Antibody Fv variants against a DUF1488 family protein

Target, a DUF1488 family protein: MIQTFEQTIDGQPLRFCASLGEGETKHRVIISRMDSAETLVVFDAAGLLGALKADMAPPDQLIADAIRKAVDEGLIERALDTGAIQNATL

Starting Fv, numbered sequentially along each chain: VH: QVQLLESGGGLVQPGGSLRLSCAASGFIIIKFGMSWVRQAPGKGLEWVSGITEGEGSTYYADSVKGRFTISRDNSKNTLYLQMNSLRAEDTAVYYCARLSIRDSPNTFIKYWGQGTLVTVSS VL: QSVLTQPPSASGTPGQRVTISCSGSSSNIGSNSVSWYQQLPGTAPKLLIYKNNQRSSGVPDRFSGSKSGTSASLAISGLQSEDEADYYCSAYDSSLNGYVFGGGTKLTVL

In silico complex, binder last:
């Protein structure tokens, strides 16, 4: 399950992928840069309650919500400007 | 926040050597192109040297080729400029610079350090 | 002699519009994007304009850049006293495998 989106960073339009973590787990969403496959943002479920909440969501909704949060909080821009993977909560 | 802090400047005689350091914080140095830019007193900016991200190709202005060496130590998150066979015309403030994300040839200097003064005088 | 040519000085009164030109060649401005740097007295340069016409974070919209052929221009509208600084254009030069700068323009606000 993969969704793609675009953001302009440093005047450069870049494309990104968001997908479930390894093994299609709904407890992790990974956002990567499409052209390099470089991991930029990792979302993890927070504890048992976070895991139960993620299990109840449709996979596409979980991914879409992660994208929205990453964009709204500037996590992608921060990952690119620092070179460090950004970690966040689903 | 991205910060660049140069050090190692000082007074040196012609023909001498000096190593400049640029301590980087707020970003991972190997992930970005880096440059040195200098400014002689009362003069304009002059690009000196650059290194690309990763294992990095190095580039030099003709005025310093064969005398200066750019390098970095990724474990210390630090950029270096080794300057040998110094001449009076190398007297300048030396700035450390971090480039934008890779988009050659459209890359630009996004962050500058404070500068460190090198004076080459008898 | 700088590779890119800028006027050595420019001036204006508060509220006026001032332009600073930057002339290059096909190996630099003609093929590559232009950036502009502001240097206030006694300070390091800072990024003002990138990719010809994009303002860096925190730069007022009265600063604008443009590029045509092998030339670029920085415009400052609504001139203010804090705009008094040195301004440098820059571009990558494919023939030199490096960056080149203009000689700088000292802007005086009268």
């Amino acid at each position: 399950m993969i969704q793609t989106f675009e953001q302009t960073i440093d005047g450069q339009p870049l494309r990104f992928c968001a997908s479930l973590g390894e093994g299609e787990t709904k407890h992790r969403v990974i956002i990567s840069r499409m052209d390099s496959a470089e991991t930029l943002v990792v979302f993890d479920a927070a504890g048992l309650l976070g895991a139960l909440k993620a299990d109840m969501a449709p996979p596409d909704q979980l991914i879409a919500d992660a994208i929205r949060k990453a964009v709204d909080e500037g996590l992608i821009e921060r990952a690119l400007d620092t070179g460090a993977i950004q970690n966040a909560t689903l | 926040q991205v910060q660049l802090l140069e050090s190692g400047g000082g007074l040196v005689q012609p023909g001498g050597s000096l190593r400049l350091s640029c301590a980087a914080s707020g970003f991972i140095i190997i992930k970005f192109g880096m440059s040195w830019v200098r400014q002689a007193p009362g003069k304009g900016l002059e690009w000196v040297s650059g290194i690309t991200e990763g294992e990095g190709s190095t580039y030099y202005a003709d005025s310093v080729k064969g005398r200066f060496t750019i390098s970095r130590d990724n474990s210390k998150n630090t950029l270096y400029l080794q300057m040998n066979s110094l001449r009076a015309e190398d007297t300048a403030v030396y700035y450390c610079a971090r480039l934008s994300i890779r988009d050659s040839p459209n890359t630009f200097i996004k962050y500058w350090g404070q500068g460190t003064l090198v004076t080459v005088s008898s | 002699q700088s590779v890119l040519t800028q006027p050595p000085s420019a001036s204006g009164t508060p509220g006026q519009r001032v332009t600073i030109s930057c002339s290059g060649s096909s190996s630099n401005i003609g093929s590559n994007s232009v950036s502009w740097y502001q240097q206030l007295p006694g300070t390091a340069p800072k990024l003002l304009i990138y990719k010809n016409n994009q303002r860096s974070s925190g730069v007022p919209d009265r600063f604008s850049g443009s590029k045509s052929g092998t030339s670029a221009s920085l415009a400052i509208s609504g001139l203010q006293s804090e705009d008094e600084a040195d301004y440098y254009c820059s571009a990558y030069d494919s023939s030199l495998n490096g960056y080149v700068f203009g000689g700088g323009t000292k802007l005086t606000v009268l």

The structures here are computed, so every effect on binding is a prediction rather than a measurement.

True or false: VL K51A is predicted to cost the starting design some of its binding.

Result: False; it gains predicted binding and becomes the template. In CDR-L2, lysine packs against target G11 and hydrogen-bonds to its backbone, whereas alanine only grazes it. Meanwhile, VH S100 gains contact with target D10. A small shift along this target loop may help, though the contacts do not fully explain the gain.

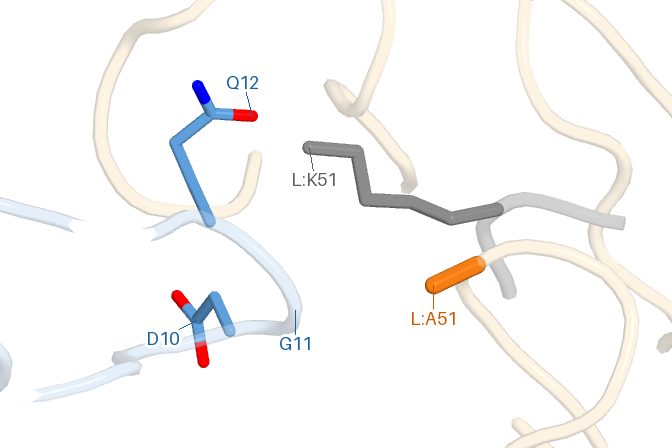
VL K51A near target D10, G11 and Q12, with the old side chain gray, the new one orange and target residues blue. In every panel, a dashed line is a polar contact in that particular model; the text counts only contacts that most of the models share.

With VH R98N, does the modeled binder become less sticky toward the target?

Result: Yes, it is predicted to be far less sticky, with no reliable binding pose. This CDR-H3 arginine forms a salt bridge with target D81, on a helix, and hydrogen-bonds to its backbone. Asparagine is shorter and neutral, so it probably cannot replace that anchor.

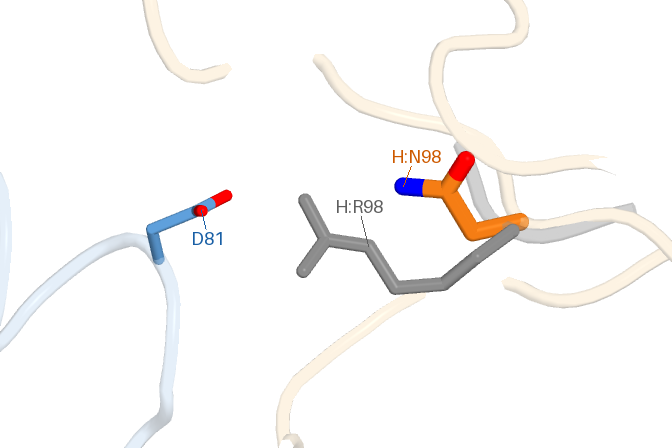
VH R98N near target D81, overlaid on the template's pose.

Would VH E53S with VL A51K be expected to bind less well than the template?

Result: Yes, much weaker binding is expected, and the placement is uncertain. VL A51K restores the lysine beside target G11, leaving VH E53S as the only difference from the starting design, which does dock. That implicates the serine, but VH E53, in CDR-H2, has no stable target contact to explain the drop.

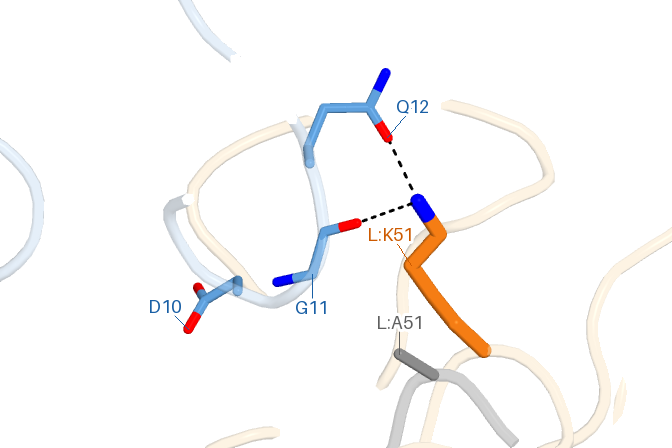
VL A51K near target D10, G11 and Q12.

True or false: VH G26N/S100D is predicted to weaken binding.

Result: True, and greatly, leaving no dependable pose. In the template, VH G26 brushes target T82, and VH S100 in CDR-H3 rests against target D10. Aspartate there might repel D10, and asparagine might strain the backbone at the glycine, but the two effects cannot be separated.

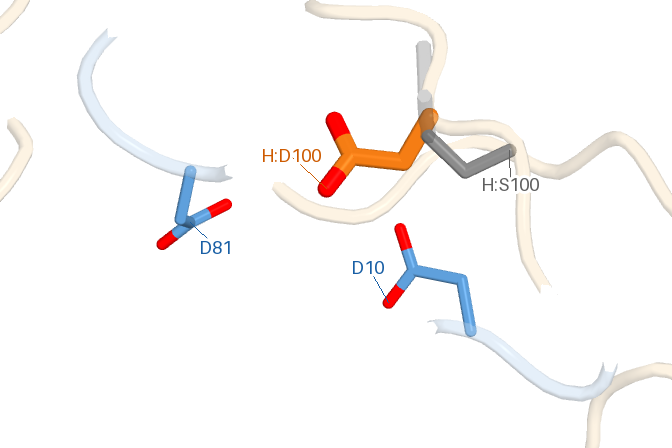
VH S100D near target D10 and D81, overlaid on the template's pose.

Does VH Y111R make the binder less sticky in the prediction?

Result: Yes, less sticky as modeled. The CDR-H3 tyrosine packs against target D81 and hydrogen-bonds to it. Arginine makes a salt bridge instead, while VH I101 loses its backbone hydrogen bond to target D10. With VH R98 and K110 already pairing with D81, the ring's fit may be worth more than another charge.

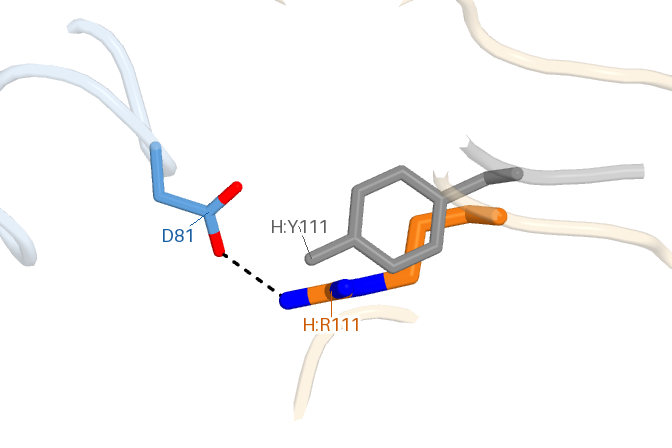
VH Y111R near target D81.

Would weaker binding be expected from VH K31L/F32W?

Result: Yes, far weaker binding is predicted, with no convincing pose. In CDR-H1, VH K31 forms a salt bridge with target E38 and hydrogen-bonds to the backbone of target G83, while VH F32 lies against target L80 through G83. Leucine can make neither polar bond, and tryptophan may be too bulky; either could be responsible.

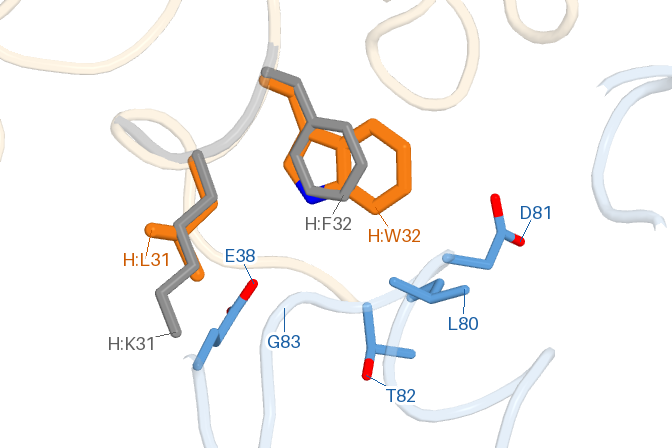
VH K31L/F32W near target E38, L80, D81, T82 and G83, overlaid on the template's pose.

True or false: VH K31H would cost the binder predicted affinity.

Result: True; much is lost, and the Fv finds no clear placement. Histidine is shorter than lysine and mostly uncharged, so it is unlikely to link target E38 and G83 in the same way. This single edit suggests the lysine matters in its own right.

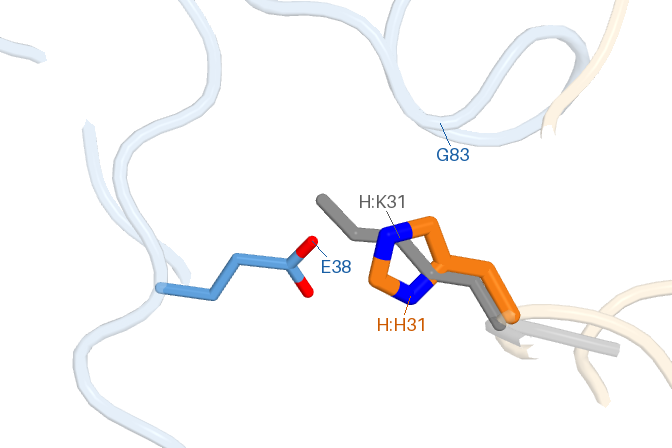
VH K31H near target E38 and G83.

With VH F27N, is the binder predicted to become less sticky?

Result: Yes, it is computed to be less sticky. Both side chains at this CDR-H1 position touch target T82, so the contacts alone do not account for the decline. The larger, nonpolar ring may cover the threonine better or support the binder's loop.

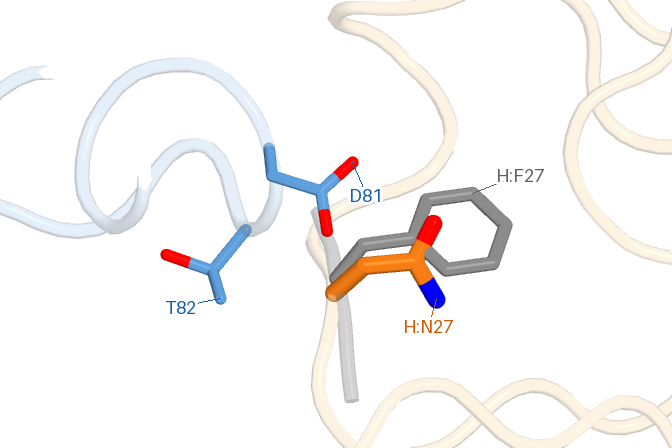
VH F27N near target D81 and T82.

Would VH I101V be predicted to bind less well than the template?

Result: Yes, weaker binding is predicted. The CDR-H3 isoleucine packs against target I9, D10 and L80 and makes a backbone hydrogen bond with D10. Valine keeps only the packing against D10. Being one carbon smaller, it apparently falls short of the hydrophobic patch where the target's strand meets its helix.

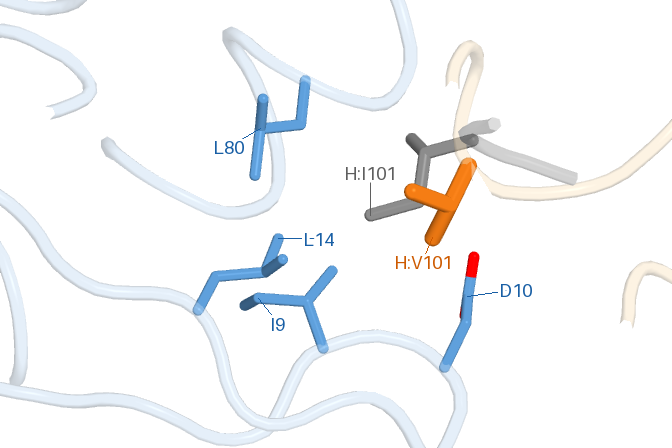
VH I101V near target I9, D10, L14 and L80.

True or false: VH F108G is predicted to give up some binding.

Result: True, a great deal, and no trustworthy pose remains. The phenylalanine sits against target D10. Glycine removes that surface and may also make CDR-H3 too flexible to hold its shape.

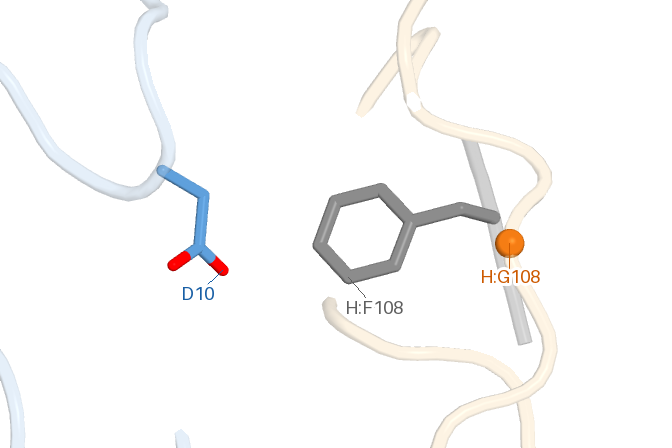
VH F108G near target D10.

Does VH F32R leave the modeled binder less sticky?

Result: Yes, far less sticky in the prediction, without a settled pose. The phenylalanine covers the end of the target helix, from L80 to the adjoining G83. Although target D81 offers a negative charge, this spot seems to suit a flat, nonpolar ring better than a flexible cation.

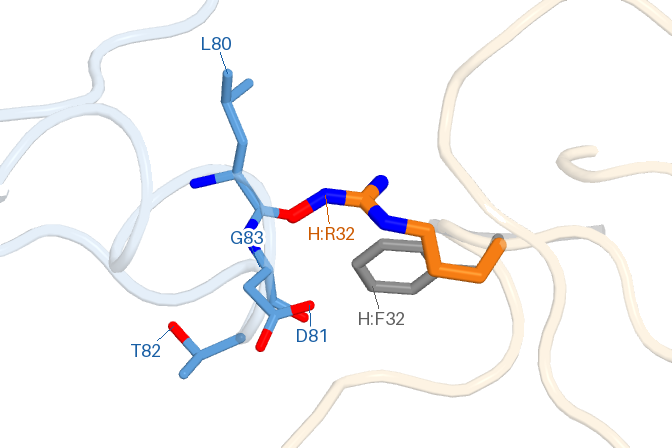
VH F32R near target L80, D81, T82 and G83.

Would VH F27H/K31T be expected to bind more weakly than the template?

Result: Yes, much weaker binding is expected, and docking is uncertain. Histidine puts a more polar ring where phenylalanine meets target T82, and threonine lacks the charge and reach to pair with target E38. Other single edits at both positions also hurt, so both may contribute.

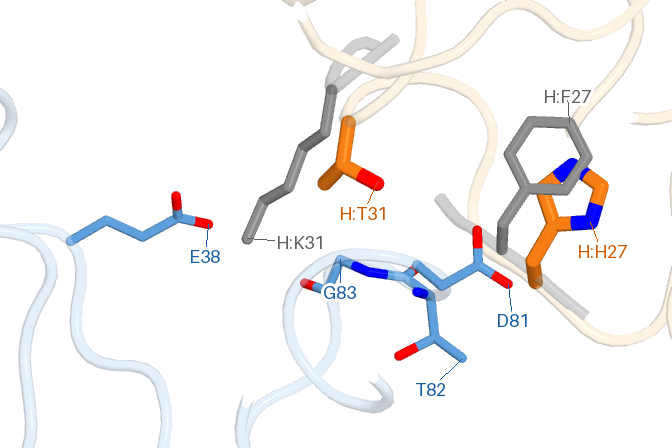
VH F27H/K31T near target E38, D81, T82 and G83, overlaid on the template's pose.

True or false: VH I28F/S100G would reduce predicted binding.

Result: True, sharply, with no reliable placement. VH I28 in CDR-H1 packs against target G83 and A84, and its backbone hydrogen-bonds to that of target T82. Phenylalanine might crowd this close approach, while glycine removes the serine side chain touching target D10. Neither edit is tested alone.

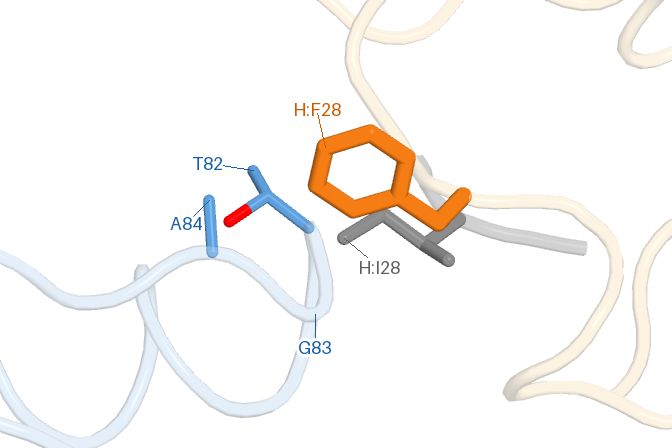
VH I28F near target T82, G83 and A84.

With VH Y111I and VL Y50D, does the binder become less sticky in the model?

Result: Yes, it is predicted to be far less sticky, and no credible pose emerges. Isoleucine cannot supply the tyrosine's hydrogen bond to target D81. In the VL framework, aspartate replaces a ring resting on target D10, potentially bringing like charges together. Either change could explain the loss.

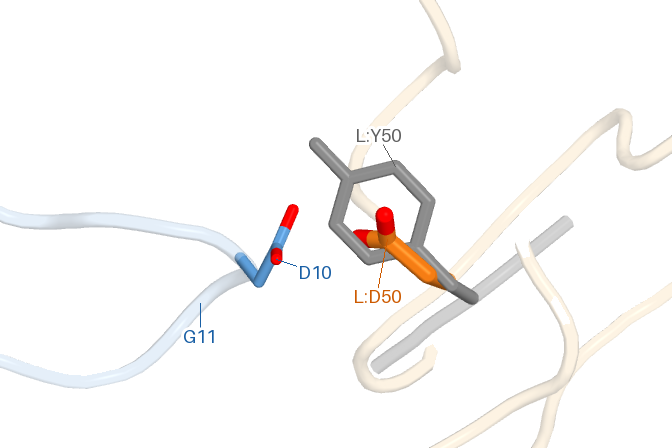
VL Y50D near target D10 and G11.

Would VH T107E with VL A51K be expected to bind less well than the template?

Result: No; far better binding is expected, and this variant becomes the template. The restored VL lysine hydrogen-bonds to the backbone of target D10, rather than G11 as at the start. Neither threonine nor glutamate at VH 107 keeps steady contact with the target. Yet VH T107E is the only difference from the starting design, so it appears to act indirectly, perhaps by positioning CDR-H3 or the lysine.

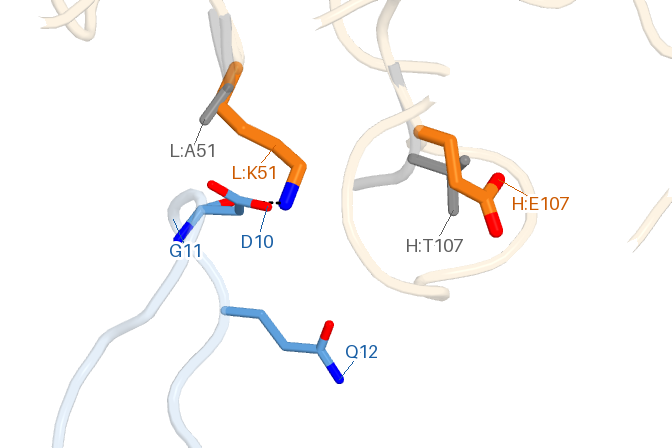
VL A51K and VH T107E with target D10, G11 and Q12.

The best design overall is therefore the starting Fv plus VH T107E. Its predicted binding is far better than at the start, with moderate confidence in the modeled interface.

Final sequence: VH: QVQLLESGGGLVQPGGSLRLSCAASGFIIIKFGMSWVRQAPGKGLEWVSGITEGEGSTYYADSVKGRFTISRDNSKNTLYLQMNSLRAEDTAVYYCARLSIRDSPNEFIKYWGQGTLVTVSS VL: QSVLTQPPSASGTPGQRVTISCSGSSSNIGSNSVSWYQQLPGTAPKLLIYKNNQRSSGVPDRFSGSKSGTSASLAISGLQSEDEADYYCSAYDSSLNGYVFGGGTKLTVL

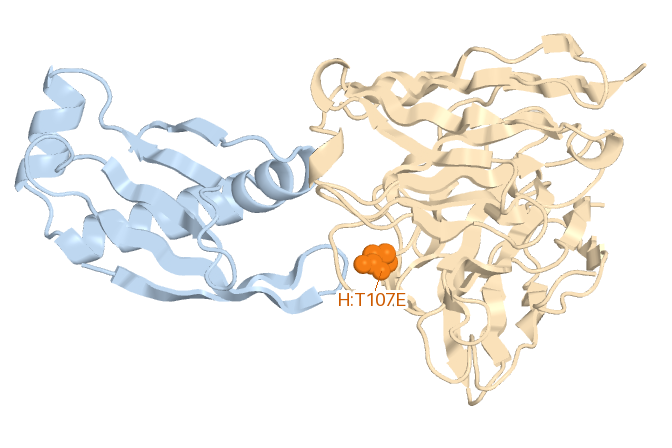
The whole final complex, with the target pale blue, the binder pale orange and the side chain that differs from the start as orange spheres.

The predictions favor a binder that meets this target's acidic residues with long, positive side chains: VH R98 at D81, VH K110 at D10 and D81, and VH K31 at E38. They favor aromatic rings around these charges, with VH F27, F32 and Y111 along the target helix, and VH F108 and VL Y50 against target D10. Isoleucine suits VH 101, where it reaches target I9 and L80, and VH I28 lies close against the target's T82 to A84 stretch. Glutamate is favored at VH 53 and 107, the latter tested only alongside VL K51, although neither holds a steady target contact.

The models argue against shortening or neutralizing VH R98 or K31, shrinking VH I101, or trading the rings for small or charged side chains, even positive ones near target D81. Less certainly, because those edits come in pairs, they discourage aspartates facing target D10 and extra bulk at VH 28 or 32.